Mutating a minibinder against a glutaredoxin domain-containing protein

The target was a glutaredoxin domain-containing protein from Candidatus Omnitrophica bacterium 4484_70.2.

Target sequence: MTNLKKDIYLKLMEEIILFSGEGCPACDEVKKHLKNPSRIKIVDVTKDEDYARLAFENDILAIPTVAIKTSDGIKKCELKFEGNTVKAKCGNKEIIL

Starting binder: SPPPPSGGSPFTAQKWRKLLQMVLKVLGLDPAALDAFDDEELEELGEEVFKAWVAAMHSKEKKKKLKKKLKKKLKKKA

All structures and outcomes here came from computational predictions of the complex, not from measurements.

The first mutant combined p.Leu19His and p.Val23Leu in binder helix 1, and it outperformed the starting design in silico. Both positions stayed against target Phe56, while His19 also reached target Glu57, hydrogen bonding to its backbone and to target Asp59. Binder Lys15 gave up its own bond to that backbone. Either the polar contacts or the larger leucine could have helped, and both mutations went into the current lead.

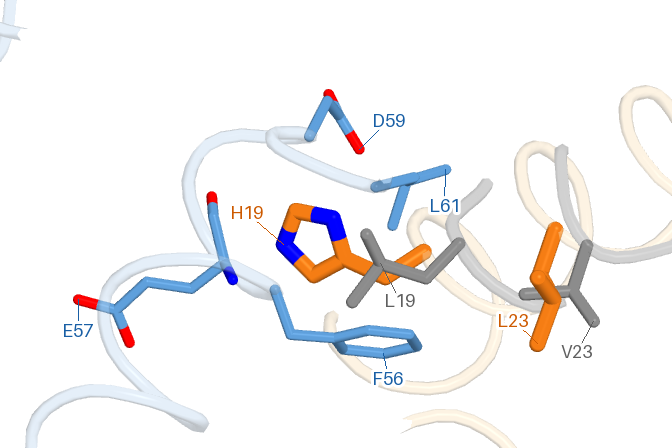
The p.Leu19His and p.Val23Leu sites, with old side chains in gray, new ones in orange, and target Phe56, Glu57, Asp59 and Leu61 in blue. The close-ups each come from a single predicted structure, whose polar contacts are dashed; the text counts only contacts that most of the models share.

Adding p.Met22Arg and p.Val26Asn in helix 1 with p.Trp53Tyr in helix 3 gave a mutant that outperformed the current lead in silico. Arg22 added a salt bridge where methionine had only rested against target Asp59, and Asn26 kept valine's contact with target Leu61. Tyr53 lay against target Phe56 and Leu61 as tryptophan had, but also hydrogen bonded to the target backbone at Ala55, Phe56 and Ile60. Binder Met57 gained a backbone-to-backbone bond with target Ile63. Charge pairing and a well-placed hydroxyl were plausible contributors, though their effects could not be separated. All three mutations were kept.

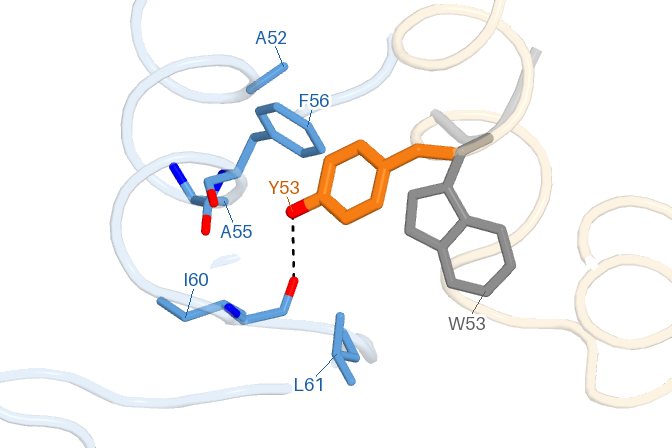
The p.Trp53Tyr site with target Ala52, Ala55, Phe56, Ile60 and Leu61.

With p.Met57Trp in helix 3, the binder underperformed the current lead in silico by a wide margin. Methionine had fitted among target Val45, Ile60, Ala62 and Ile63. Tryptophan touched target Val45, Ala55 and Ile63 but lost the backbone bond, and binder Tyr53 lost its hold on target Ala55 and Phe56. The rigid ring was probably too bulky for a site that suited a flexible chain.

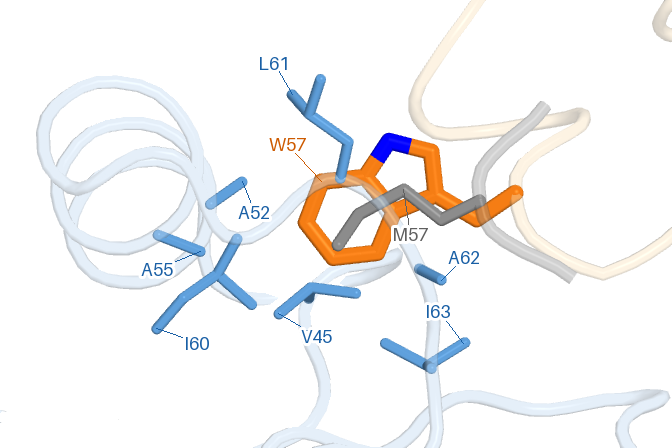
The p.Met57Trp site among target residues including Val45, Ala55, Ile60, Ala62 and Ile63.

The mutation p.Phe11Leu, in the loop before helix 1, greatly underperformed in silico. Phenylalanine had covered target Phe56 and Glu57, whereas leucine made no lasting contact, and the salt bridge from binder Lys15 to target Glu57 disappeared. Leucine apparently lacked the reach and flat face of a ring.

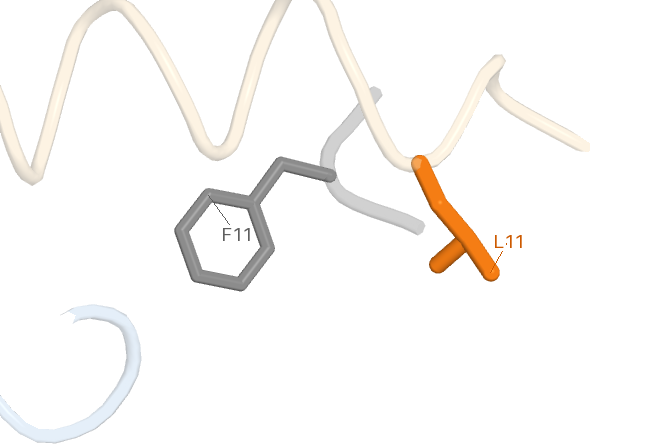
The p.Phe11Leu site, with the old binder superimposed on the new pose.

In helix 3, p.Phe50Met underperformed the current lead in silico. Methionine retained the ring's contacts with target Ala52, Arg53 and Phe56 and added Glu49. However, binder Phe11 left target Phe56, and binder Tyr53 traded its bonds to the target backbone at Ala55 and Phe56 for one at Leu61. The ring may have helped seat the surrounding interface.

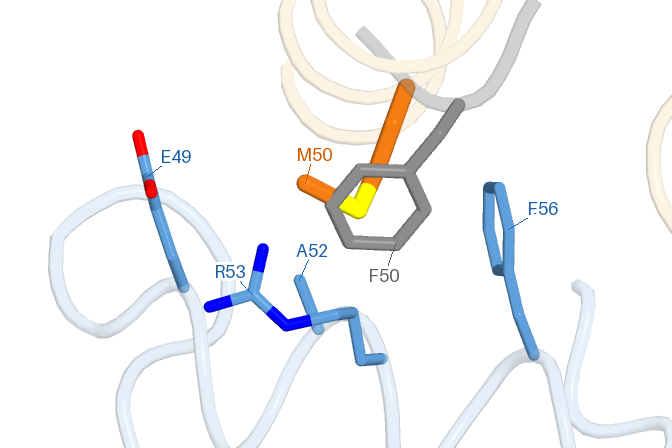
The p.Phe50Met site with target Glu49, Ala52, Arg53 and Phe56.

Pairing the loop mutation p.Ser9Met with p.Phe50Leu produced a mutant that heavily underperformed in silico. Ser9 had no stable partner, and Met9 only grazed target Arg53. Leu50 held target Arg53 and Phe56 but lost Ala52, while binder Tyr53 switched hydrogen bonds as in the previous mutant. This again suggested a need for phenylalanine's shape, although Met9 could have contributed.

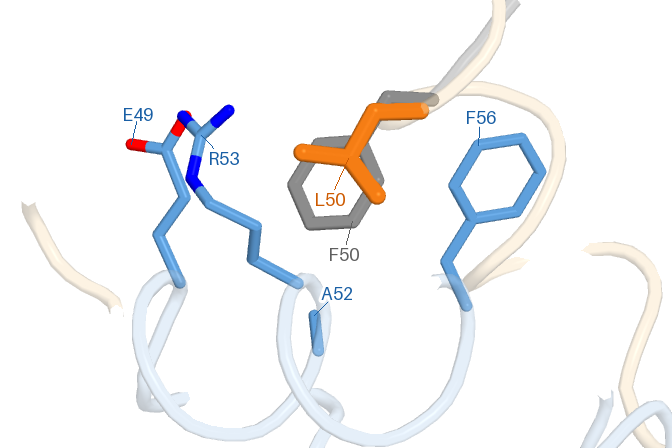
The p.Phe50Leu site with target Glu49, Ala52, Arg53 and Phe56.

A mutant carrying p.Phe11Leu and p.Phe50Glu severely underperformed in silico. No reliable complex was predicted, so its contacts could not be read. It removed rings that had both touched target Phe56, and putting a carboxylate into the largely nonpolar site at binder position 50 probably added to the cost already seen for Leu11.

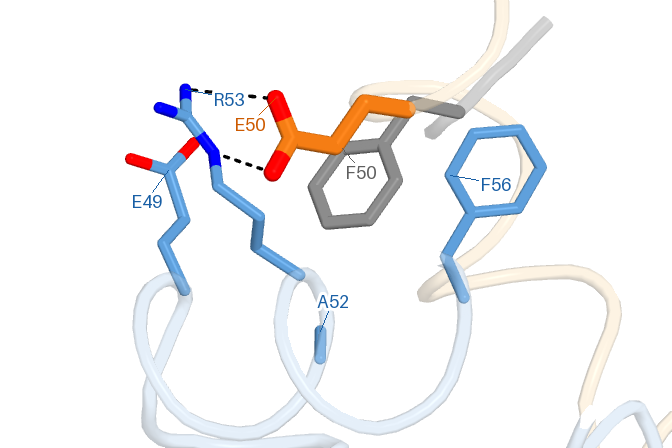
The p.Phe50Glu site with target Glu49, Ala52, Arg53 and Phe56.

Together, p.Arg22Asn, p.Tyr53Ser and p.Met57Leu underperformed the current lead in silico by a long way. Asn22 only brushed target Asp59 and Leu61, without arginine's salt bridge. Ser53 kept none of tyrosine's contacts, presumably because its hydroxyl sat on too short a side chain. Leu57 still occupied the patch around target Val45 and Ile63 but lacked methionine's backbone bond. Any of these losses could have mattered.

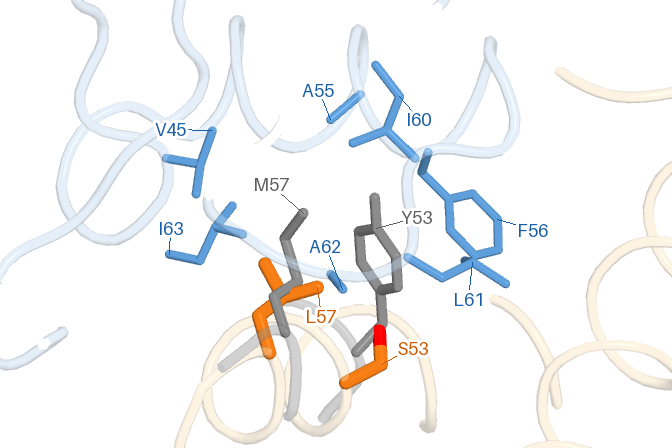
The p.Met57Leu and p.Tyr53Ser sites with target residues including Val45, Phe56, Leu61 and Ile63.

The reversion p.His19Leu, made alongside p.Lys76Ala in helix 4, outperformed the current lead in silico. Leu19 touched target Phe56 and Glu57 just as histidine had, and position 76 made no regular contact in either form. Binder Arg22 gained hydrogen bonds to the target backbone at Phe56 and Glu57, and binder Asn26 bonded to target Asp59, though binder Phe11 left target Phe56. His19 had already lost its bond to target Asp59 when Arg22 arrived, so a nonpolar residue may by then have fitted better. Neither mutation was tested alone, and both were carried forward.

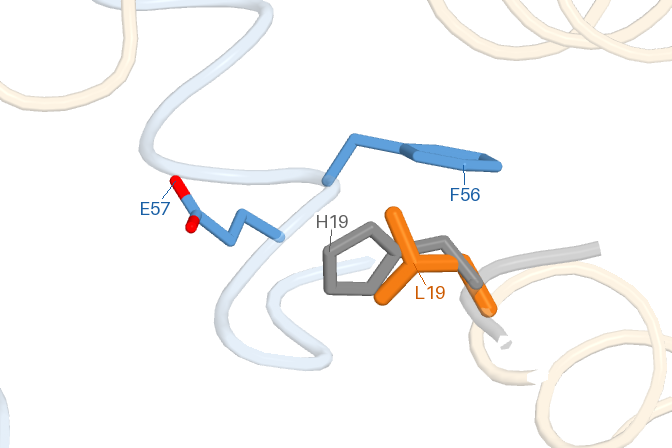
The p.His19Leu site with target Phe56 and Glu57.

On its own, p.Glu47Ile in helix 3 greatly underperformed in silico. Glutamate had formed a salt bridge with target Arg53, despite lying near the like charge of target Glu49. The isoleucine mutant could not be placed on the target with confidence, suggesting that the bridge was worth more than any relief from repulsion.

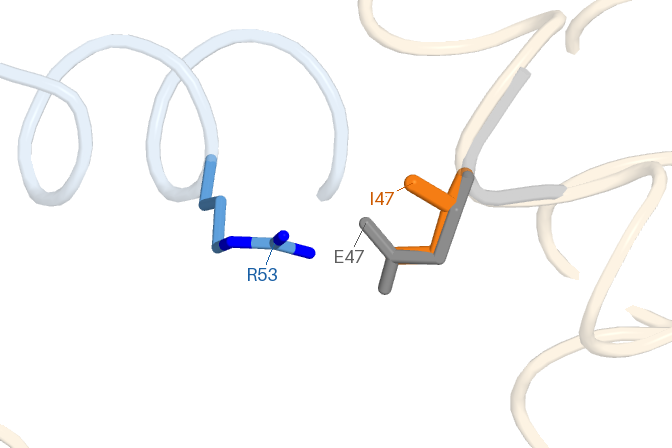
The p.Glu47Ile site with target Arg53, the mutant superimposed on the earlier design's pose.

Combining p.Glu47Gln with p.Phe50Val left the binder underperforming badly in silico, and the prediction gave no trustworthy arrangement. Glutamine lacked the charge to pair with target Arg53, and valine was probably too small to cover target Glu49, Ala52, Arg53 and Phe56 as the ring had.

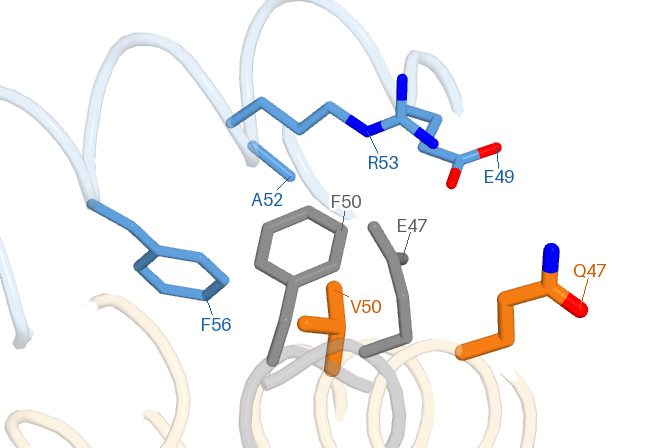
The p.Phe50Val and p.Glu47Gln sites with target Glu49, Ala52, Arg53 and Phe56.

The mutant with p.Leu23Val, p.Glu47Arg and, in helix 4, p.Lys63Met underperformed in silico by a large margin. Val23 still touched target Phe56, but Arg47 found no steady partner in place of the salt bridge. Met63 merely skimmed target Leu61, whose backbone lysine had hydrogen bonded, and binder Trp16 came away from target Phe56. Reversing the charge beside target Arg53 was a likely cause, though it was not isolated.

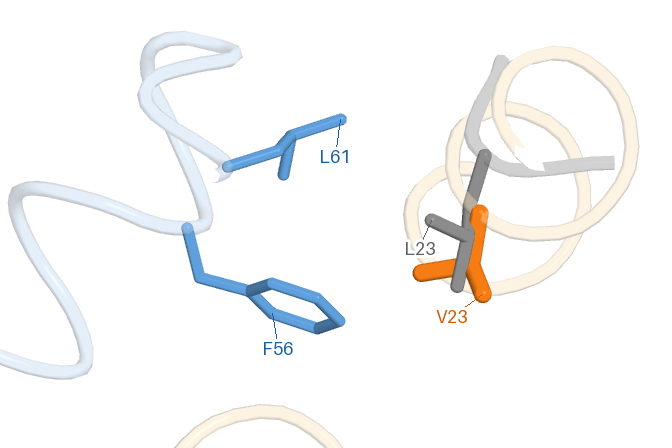
The p.Leu23Val site with target Phe56 and Leu61.

With p.Phe11Ile in the loop and p.Lys15Arg in helix 1, the design sharply underperformed the current lead in silico. Ile11 kept phenylalanine's contact with target Glu57 but not with Arg53. Arg15 hardly reached target Glu57, where lysine had made a salt bridge. Conserving hydrophobicity and charge was apparently not enough when the shapes changed.

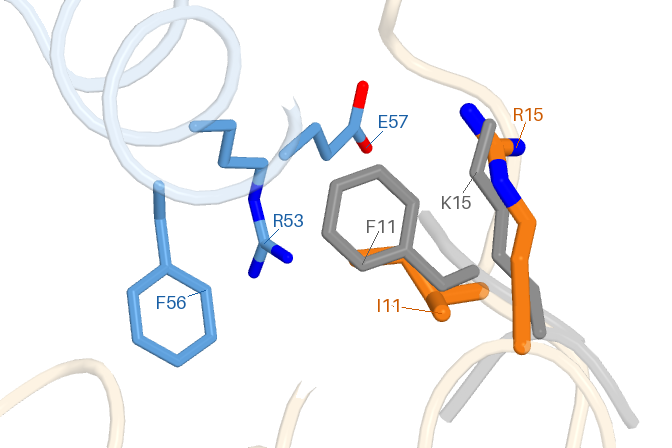
The p.Phe11Ile and p.Lys15Arg sites with target Arg53, Phe56 and Glu57.

The pair p.Glu47Lys and p.Phe50Asp heavily underperformed in silico, and no dependable binding mode emerged. Judging from the old contacts, lysine would have faced the like charge of target Arg53, while a short, charged aspartate could hardly have replaced the ring against target Ala52 and Phe56.

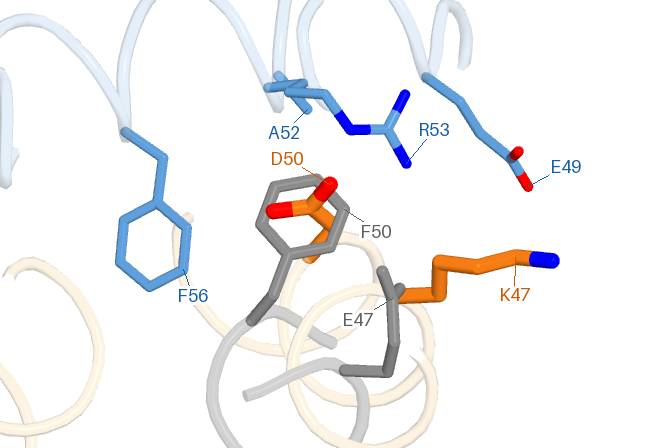
The p.Phe50Asp and p.Glu47Lys sites with target Glu49, Ala52, Arg53 and Phe56.

Introducing p.Arg22Tyr, p.Phe50Trp and p.Met57Arg gave a mutant that severely underperformed in silico. Its placement on the target was too uncertain to interpret. Possible causes included losing the salt bridge to target Asp59, crowding the phenylalanine site with a larger ring, and pushing a charge toward target Val45 and Ile63.

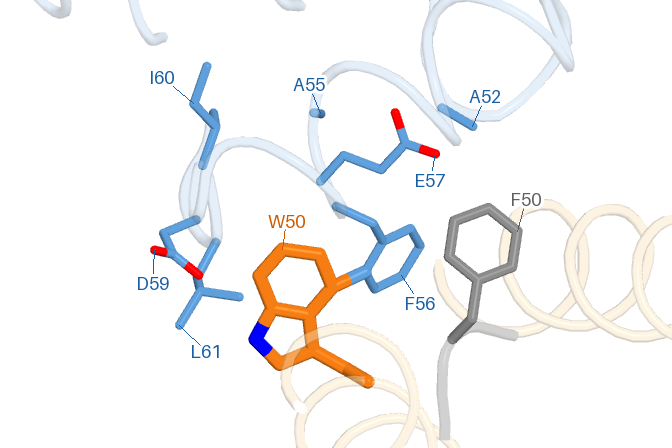
The p.Phe50Trp site with target residues including Ala52, Ala55, Phe56 and Leu61.

The loop mutation p.Phe11Tyr outperformed the current lead in silico and was kept. Phenylalanine had touched target Arg53 and Glu57; tyrosine stayed against Glu57 and hydrogen bonded to it, while binder Pro10 picked up target Arg53. Binder Tyr53 regained its bond to the backbone of target Ala55. Binder Lys15 lost its salt bridge, and binder Arg22 its bond to target Phe56, but adding a hydroxyl while preserving the ring seemed to outweigh those losses.

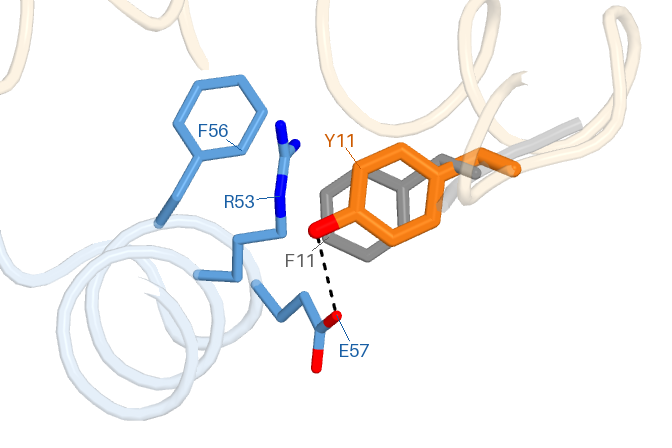
The p.Phe11Tyr site with target Arg53, Phe56 and Glu57.

A mutant bearing p.Tyr11Ser and p.Leu19Ile greatly underperformed the current lead in silico. Ser11 no longer engaged the target, and Ile19 kept target Phe56 but lost Glu57. Binder Pro10 and Trp16 also lost their contacts, and gains elsewhere did not compensate. The result fitted a need for a ring at position 11, although a beta-branched residue in helix 1 may also have hurt.

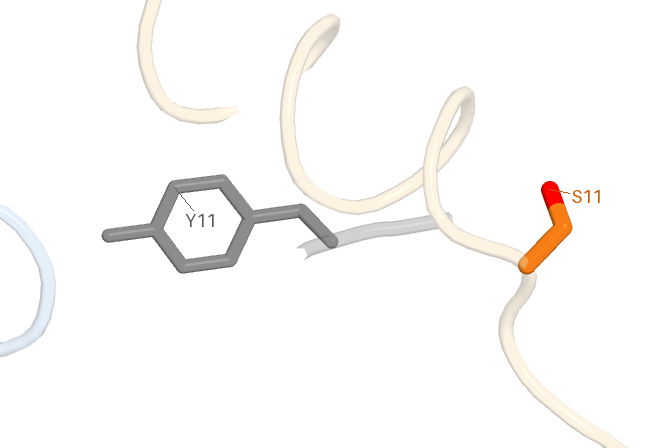
The p.Tyr11Ser site, with the old binder superimposed on the new pose.

The best design overall was the one that added p.Phe11Tyr, and it far outperformed the starting design in silico, with a confidently predicted interface. It also carried p.Met22Arg, p.Val23Leu, p.Val26Asn, p.Trp53Tyr and p.Lys76Ala, with position 19 back at leucine.

Final binder: SPPPPSGGSPYTAQKWRKLLQRLLKNLGLDPAALDAFDDEELEELGEEVFKAYVAAMHSKEKKKKLKKKLKKKLKAKA

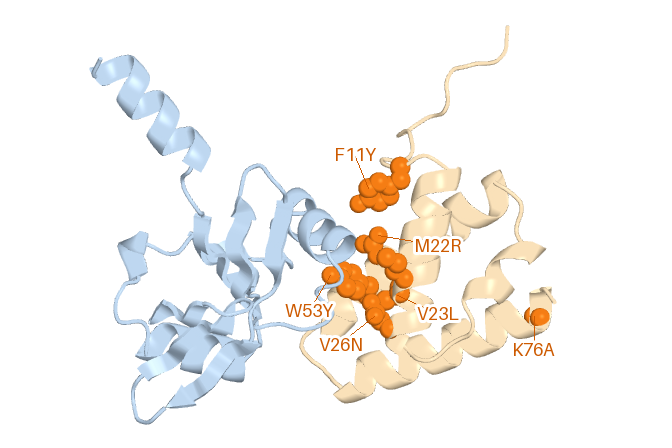
The whole final complex, with the target in pale blue, the binder in pale orange, and side chains that differ from the start as orange spheres.

The predictions favored a binder that surrounded target Phe56 with aromatic and nonpolar side chains, here Trp16, Leu19, Phe50 and Tyr53, with Tyr53 also bonding to the target backbone. They favored a flexible methionine at binder position 57 for the patch around target Val45 and Ile63. Around this core, the preferred design matched the target's charged residues: binder Glu47 with target Arg53, binder Arg22 with target Asp59, and binder Tyr11 with target Glu57. The changes to avoid were removing the ring at binder position 11, removing the negative charge at 47, replacing phenylalanine at 50, and putting tryptophan at 57. Each of those warnings had support from a single mutation, whereas the preferences for binder Arg22 and Tyr53 rested on combined mutations and were less certain.